# Designing a nanobody against ThiS

The target is the thiamine biosynthesis protein ThiS from Desulfitibacter, possibly a single domain of it.

Target sequence: MLKIKLSLSGSLRHIYEDKQSEIVIEVQNPTTVRKLLCSIGINPIVVARVFVNGKCESKDYLIATDEEIVLLGPLAGG

Starting nanobody sequence: QVQLQESGGGLVQAGGSLRLSCAASGNTFSIYTIGWYRQAPGKERELVASILSNGIILYADSVKGRFTISRDNAKNTVYLQMNSLKPEDTAVYYCAATTRRLTGGTPLRASNMDYWGQGTQVTVSS

Modelled complex:
Amino acid sequence: MLKIKLSLSGSLRHIYEDKQSEIVIEVQNPTTVRKLLCSIGINPIVVARVFVNGKCESKDYLIATDEEIVLLGPLAGG
Amino acid sequence: QVQLQESGGGLVQAGGSLRLSCAASGNTFSIYTIGWYRQAPGKERELVASILSNGIILYADSVKGRFTISRDNAKNTVYLQMNSLKPEDTAVYYCAATTRRLTGGTPLRASNMDYWGQGTQVTVSS
Repeated sequence: MLKIKLSLSGSLRHIYEDKQSEIVIEVQNPTTVRKLLCSIGINPIVVARVFVNGKCESKDYLIATDEEIVLLGPLAGG
Repeated sequence: QVQLQESGGGLVQAGGSLRLSCAASGNTFSIYTIGWYRQAPGKERELVASILSNGIILYADSVKGRFTISRDNAKNTVYLQMNSLKPEDTAVYYCAATTRRLTGGTPLRASNMDYWGQGTQVTVSS
């Protein structure tokens, strides 16, 4: 079982009403960031950047260990 | 379509434990996304833990390792085991449910939940 800490930052904070909260997601098997997002009801298209351990990764990054993942939305206003 | 009743709240000393139950009336409970939310005085209702309809479990980071959510489909009941309780855990705890598709961040947003219980008070004294 994997325990994934997910931090919603930037424009994505409106998805979590607390806006300051981080969540821990328990999954049984390795999964990509894209699949994880879909499985918890977050459309991957609203995520602009994915950071794993401070390193920018694609949404197809395979999560195979307990990790902390930071998600950033698109820049507002442009 | 579903009625939810929480139980198990009360007064407990810091470091103690409580087990909350959320009993559902009605048909198949297993198709619901079920969550525990809490609201402390002066604060907004926040997610504590959830079991999604697809079986994925979520926890607020503040309760990870201390709280455990579980579901018993035969009894149509969801439990929240709360260990190592802190005064900061003091709140009214609500059970909520929805059959909505997992979109819009369900259950990360309380507004996505369609059915709510009446709440049970948990008070943790120092």

The site comprises a target strand from Glu22 to Val27 and two nearby patches, around target Tyr16 and target Ile40. The nanobody's second binding loop, CDR2, and the adjoining framework pair with the strand through backbone hydrogen bonds, while CDR3 reaches both patches.

All structures and binding outcomes here come from a predictive model, not from measurement. Numbering is sequential along each chain and follows no antibody scheme. Residues belong to the nanobody unless marked as the target's. Each mutant is built from and compared with the reference, the best design so far.

## The target strand and the Gly41 loop

What do Y59D and T103I do? Tyr59 makes a backbone hydrogen bond with target Val24 and rests against target Glu26, while Thr103 grazes target Gly41.

Result: A large predicted loss, with no reliable placement of the nanobody. Aspartate may be repelled by target Glu26, but the two replacements cannot be judged separately.

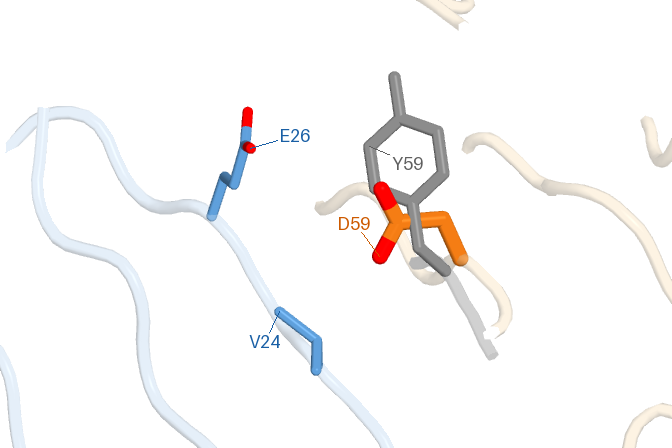
Y59D beside target Val24 and Glu26, with the old side chain gray, the new one orange and target residues blue. Each close-up shows one of several predicted models, with close polar atoms joined by dashes; the text counts only contacts that most of the models share.

How do I57R and T106S fare? Ile57 pairs with the backbone of target Glu26, and Thr106 lightly brushes target Ile40.

Result: The calculation favors this mutant, which becomes the reference. Arg57 keeps the backbone bond, Ser106 settles against target Gly41, and Leu58 gains target Ile40, although CDR2 contacts with target Ser39 disappear. A positive charge near the glutamate may help, as may a smaller residue at 106.

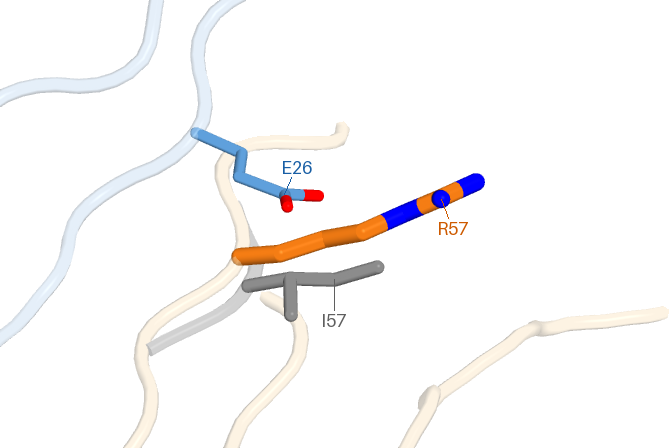
I57R beside target Glu26.

Thr103 skims target Gly41 and Asn43, and Gly105 skims target Ile40 and Gly41. What follows from T103R with G105I?

Result: The mutant is predicted to bind worse. Ile105 reaches target Ile15, but Arg103 finds no lasting partner. Leu58 loses target Ile40 and Leu108 loses target Ile23, suggesting that the added bulk disturbs existing hydrophobic packing.

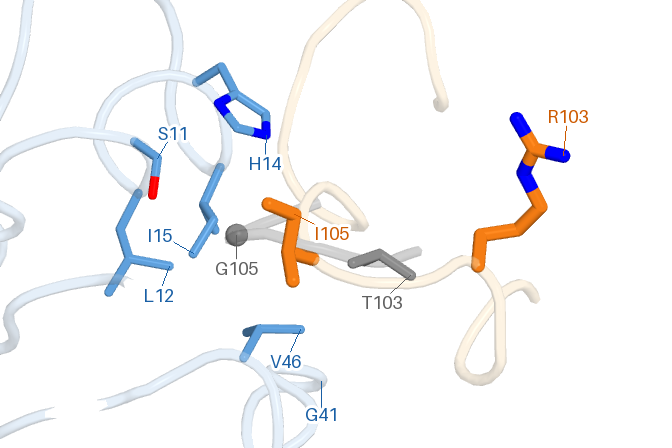
G105I and T103R near target His14, Ile15 and Gly41, with the old binder overlaid on the new pose.

What happens with L58M and Y59N? Leu58 lies against target Ile25 and Ile40, and Tyr59 meets target Val24 and Glu26.

Result: The calculation strongly disfavors the pair. Met58 adds target Tyr16 and Ile23, while Asn59 keeps the backbone pairing and hydrogen-bonds to target Glu26. These additions may not repay the missing aromatic ring, or Leu108's lost contact with target Ile23.

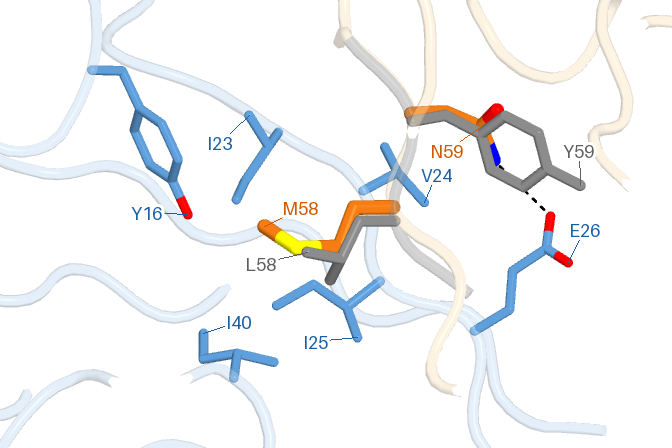
L58M and Y59N among target Tyr16, Ile23 to Glu26, and Ile40.

How does Y59D behave alongside L102I? Tyr59 sits at target Val24 and Glu26, whereas Leu102 only just reaches target Gly41.

Result: The predicted effect is strongly negative, and no dependable complex emerges. Two mutants sharing Y59D now behave alike, which points toward the aspartate without isolating it.

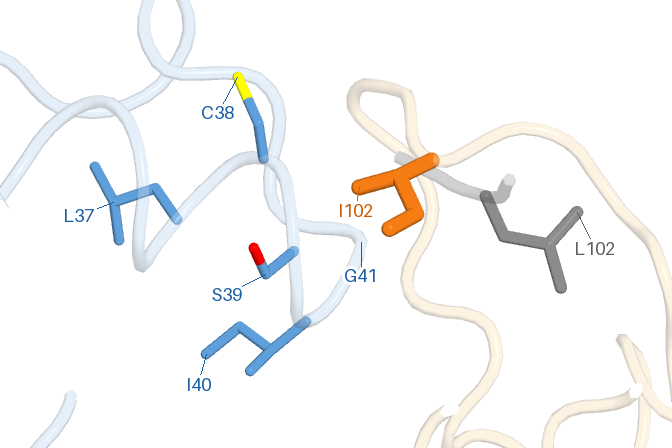
L102I near target Leu37 to Gly41, with the mutant overlaid on the reference pose.

## Around target Tyr16, Ile23 and Ile40

What is the effect of G104Y and L108Y? Gly104 grazes target Gly41, and Leu108 nestles against target Tyr16 and Ile23.

Result: Predicted binding is about the same, so the reference stands. Tyr104 makes no stable contact, and Tyr108 keeps target Ile23 but loses target Tyr16. The ring plausibly supplies enough hydrophobic surface to stand in for leucine.

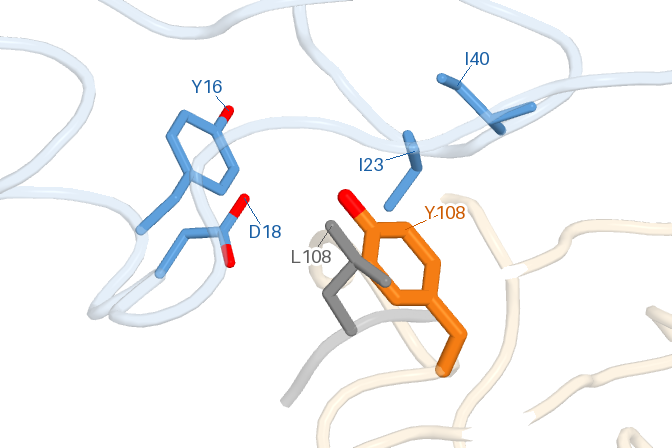
L108Y among target Tyr16, Asp18, Ile23 and Ile40.

Leu58 contacts target Ile25 and Ile40, Ser106 target Gly41, and Leu108 target Tyr16 and Ile23. What do L58I, S106R and L108S bring?

Result: A predicted loss. Ile58 contacts target Ile23 and Ile40, but Arg106 merely brushes target Ile15, as Ser108 does target Tyr16. Weakened CDR3 packing is a likely cause, since serine offers little surface to a hydrophobic patch.

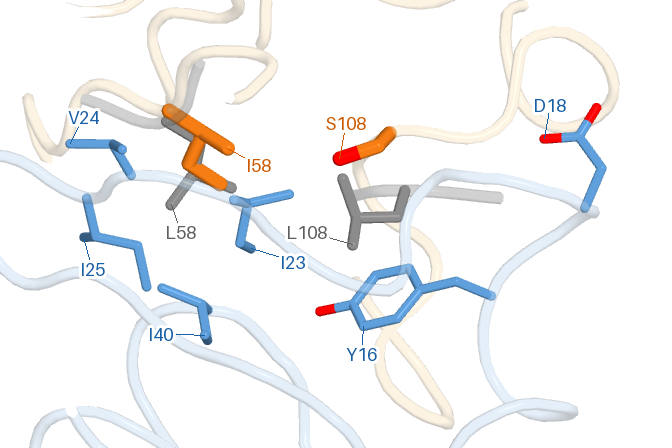
L58I and L108S near target Tyr16, Ile23, Ile25 and Ile40.

What about L102M with G105S? Both original residues make glancing contact with target Gly41, and Gly105 also with target Ile40.

Result: This mutant is disfavored by the calculation. Both new residues still skim target Gly41, so local contacts explain little. Farther away, Asp61 loses its backbone bond to target Glu22. The loop may need glycine's conformational freedom at 105.

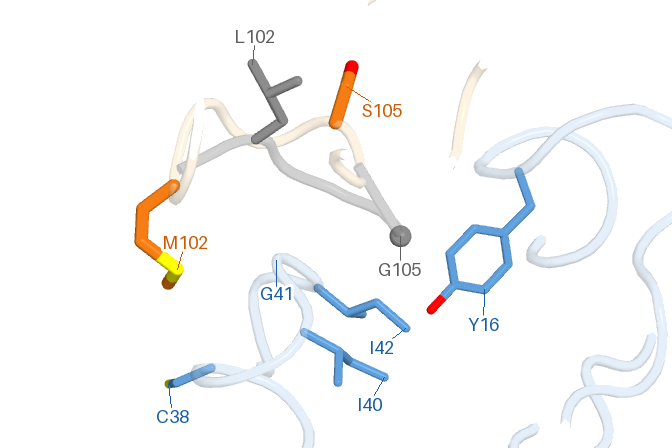
L102M and G105S near target Tyr16, Cys38 and Ile40 to Ile42.

How does L58I fare with Y59F? Leu58 leans on target Ile25 and Ile40, and Tyr59 pairs with target Val24 while covering target Glu26.

Result: A predicted gain, and both replacements enter the reference. Ile58 trades target Ile25 for target Ile23, and Phe59 preserves tyrosine's contacts, suggesting that the hydroxyl is dispensable. Glu44 now meets target Lys19 and Arg109 forms a salt bridge with target Asp18, either of which may contribute.

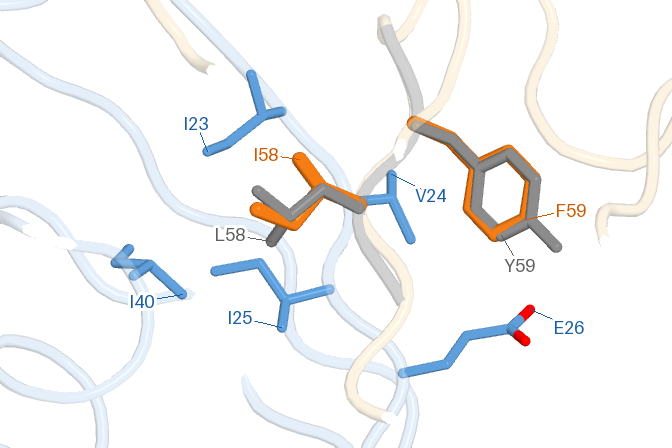
L58I and Y59F beside target Ile23 to Glu26 and Ile40.

What comes of T103H, P107L and A110N? The original residues lightly touch target Gly41, Ile40 and Asp18, respectively.

Result: The predicted effect is negative. Leu107 presses against target Ile40, while His103 and Asn110 remain marginal. Arg109 loses its bonds to target Ile15 and Asp18, and Glu44 leaves target Lys19. Removing the rigid proline may loosen the loop that positions Arg109.

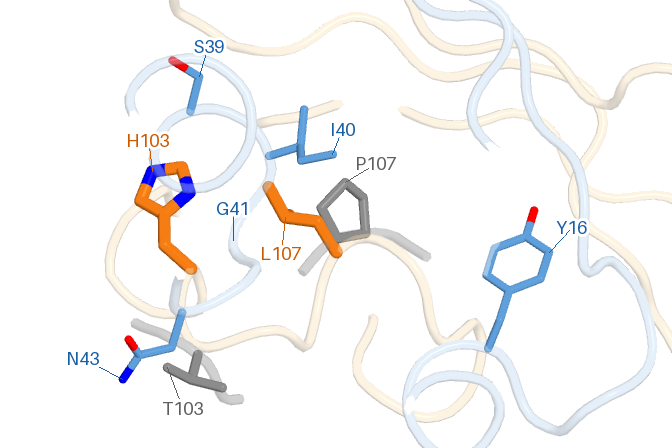
P107L and T103H near target Tyr16, Ser39 to Gly41, and Asn43.

Leu52 rests on target Ile40, Phe59 meets target Val24 and Glu26, and Arg101 skirts target Cys38, Ser39 and Gly41. What do L52I, F59Y and R101T do?

Result: The mutant is predicted to bind better and becomes the reference. Thr101 now lies against target Ile40, Ile52 only grazes target Ser39, and Tyr59 keeps the strand contacts. Arg109 loses its salt bridge to target Asp18. Compact threonine may fit this patch better than arginine, though its share is not isolated.

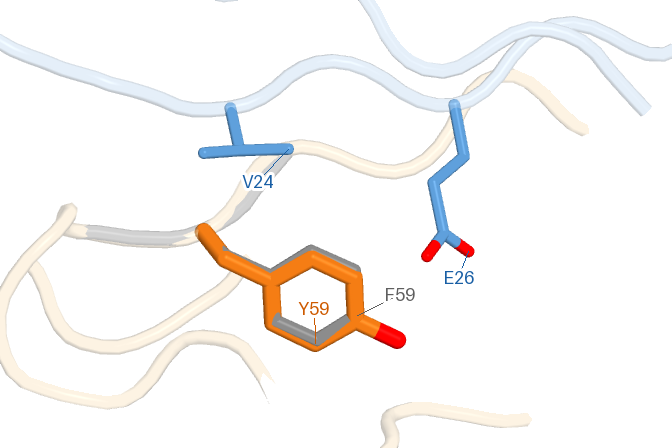
F59Y beside target Val24 and Glu26.

How do I56P and S106Y compare with the reference? Ile56 contacts target Val27, while Ser106 hydrogen-bonds to the backbone of target Ile40 and abuts target Gly41.

Result: The calculation disfavors them. Pro56 meets target Ile25, Ser39 and Ile40, and Tyr106 meets target Tyr16 and Ile42. However, the serine's hydrogen bond disappears, Thr101 leaves target Ile40, and Arg109 leaves target Ile15. The new packing seems to displace more useful interactions.

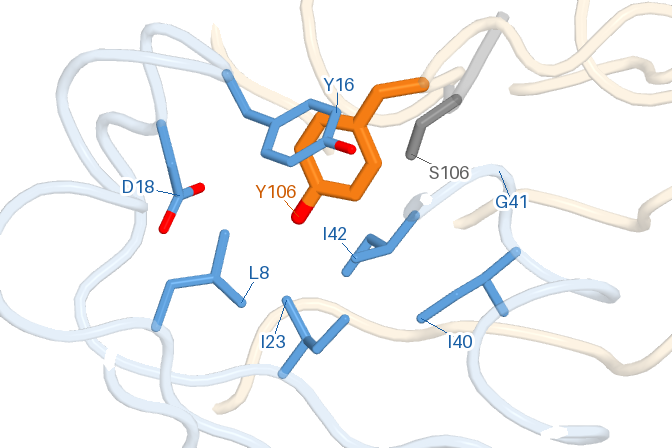
S106Y near target Tyr16, Ile23 and Ile40 to Ile42.

What happens with T101Y and S106L? Thr101 sits against target Ile40, and Ser106 bonds to that residue's backbone beside target Gly41.

Result: This mutant is predicted to bind far worse. Tyr101 has no persistent contact, while Leu106 lies against target Ile15, Tyr16 and Ile42. Leucine's side chain cannot replace serine's hydrogen bond, and both positions may prefer small residues.

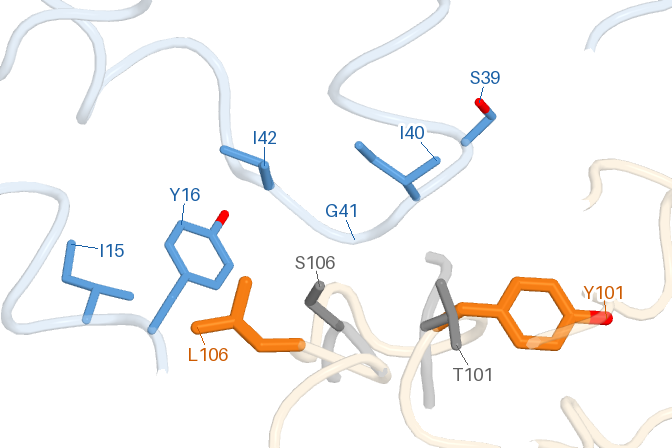
S106L and T101Y near target Ile15, Tyr16 and Ser39 to Ile42.

## Around target Glu26 and Ser39

Arg57 makes both a backbone bond and a salt bridge with target Glu26 in this reference, and Leu102 contacts target Ser39. What follows from R57N with L102S?

Result: The prediction is essentially unchanged, and the reference is kept. Asn57 retains the backbone pairing and adds a hydrogen bond to target Glu26, while Ser102 brushes target Cys38. That neutral bond may compensate for the lost salt bridge.

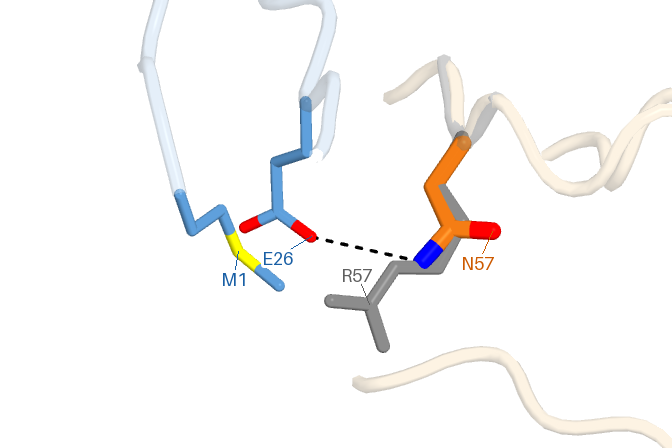
R57N beside target Met1 and Glu26.

What do R57H and Y59I bring? Arg57 and Tyr59 both engage target Glu26, and Tyr59 also pairs with target Val24.

Result: The predicted loss is large, and the pose is too uncertain for contacts to be read. This fits the earlier losses without an aromatic ring at 59, although His57 may contribute.

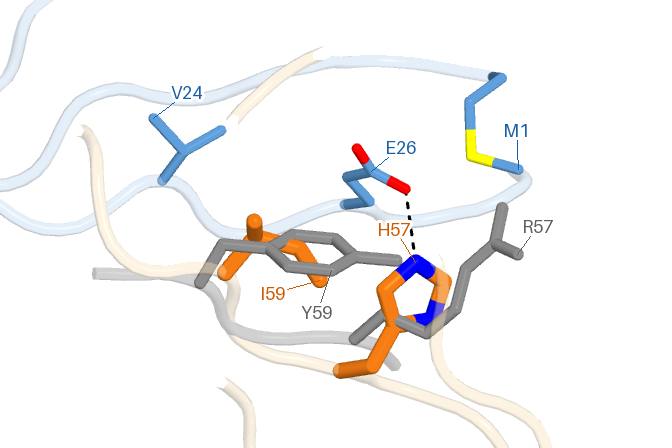
R57H and Y59I near target Met1, Val24 and Glu26.

How do R57I, T101P and L102I fare? Arg57 bridges to target Glu26, Thr101 contacts target Ile40, and Leu102 contacts target Ser39.

Result: They are strongly disfavored by the calculation. Ile57 keeps only the backbone bond and Pro101 has no stable partner, although Ile102 meets target Ile40 and Gly41. Losing the salt bridge and the threonine's packing together is a plausible cause.

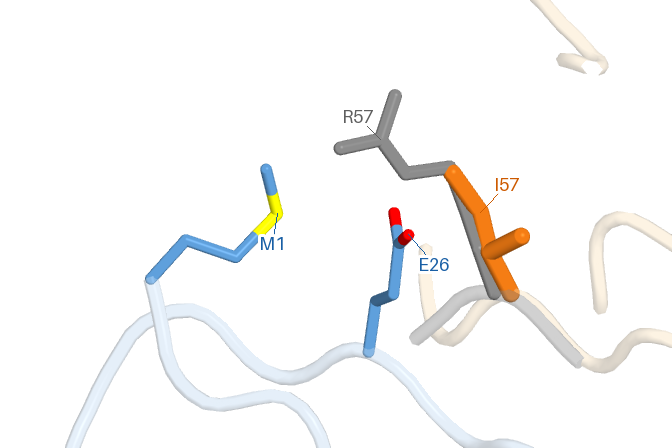
R57I beside target Met1 and Glu26.

What is the effect of S53N, R57I and T101R? Ser53 has no regular target contact, Arg57 engages target Glu26, and Thr101 rests on target Ile40.

Result: The predicted effect is sharply negative. Ile57 retains only backbone pairing, and neither Asn53 nor Arg101 holds on to the target. Ser106 loses target Ile40 and Gly41, and Leu108 loses target Ile23, suggesting that a shift in CDR3 compounds the missing salt bridge.

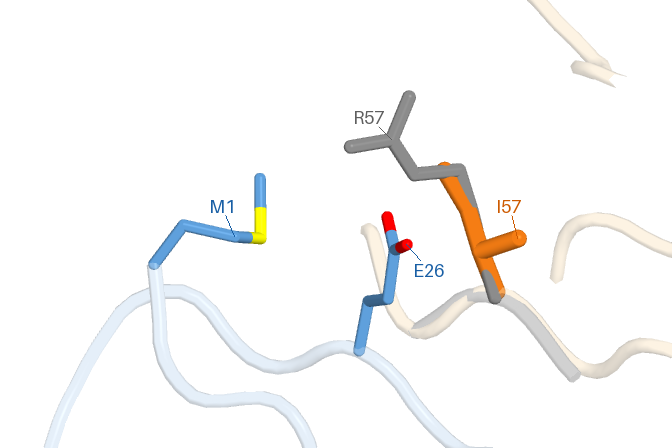
R57I in this mutant, with target Met1 and Glu26.

## The whole interface

The best design is the reference established by L52I, F59Y and R101T. It differs from the start by L52I, I57R, L58I, R101T and T106S. It is predicted to bind far better than the start, with a confidently modelled interface.

Final nanobody sequence: QVQLQESGGGLVQAGGSLRLSCAASGNTFSIYTIGWYRQAPGKERELVASIISNGIRIYADSVKGRFTISRDNAKNTVYLQMNSLKPEDTAVYYCAATTRTLTGGSPLRASNMDYWGQGTQVTVSS

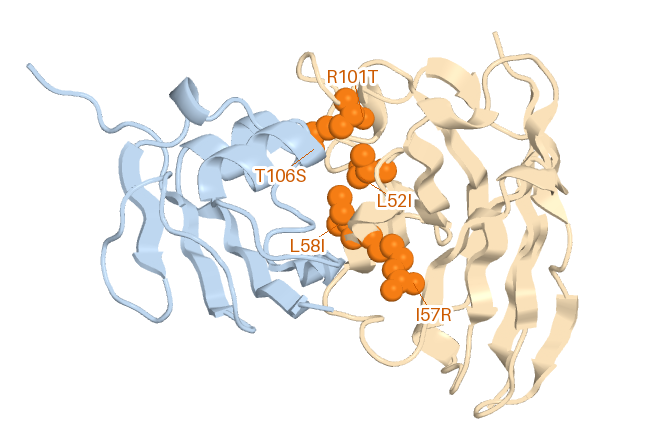
The final complex, with the target pale blue, the binder pale orange and side chains that differ from the start as orange spheres.

Along the strand, the predictions favor backbone pairing of nanobody positions 57, 59 and 61 with target Glu26, Val24 and Glu22. They favor an aromatic residue at 59, tyrosine or phenylalanine, and a side chain at 57 that bonds to target Glu26, arginine or asparagine.

Beside the strand, they favor hydrophobic cover: isoleucine at 58 against target Ile23 and Ile40, and leucine at 108, where tyrosine also appears tolerated. Near target Ile40 and Gly41, the preferred residues are small: Thr101 for packing, Ser106 for a hydrogen bond, and Gly105, probably for loop shape. Arg109 adds a hold on target Ile15 and Tyr16.

The predictions argue against aspartate, asparagine or isoleucine at 59, bulky residues at 101 or 106, serine at 108, and replacing Gly105 or Pro107. Because every mutant combines replacements, these preferences remain inferences. Several mutants gain contacts yet are predicted to bind worse, so new packing should always be weighed against what it displaces.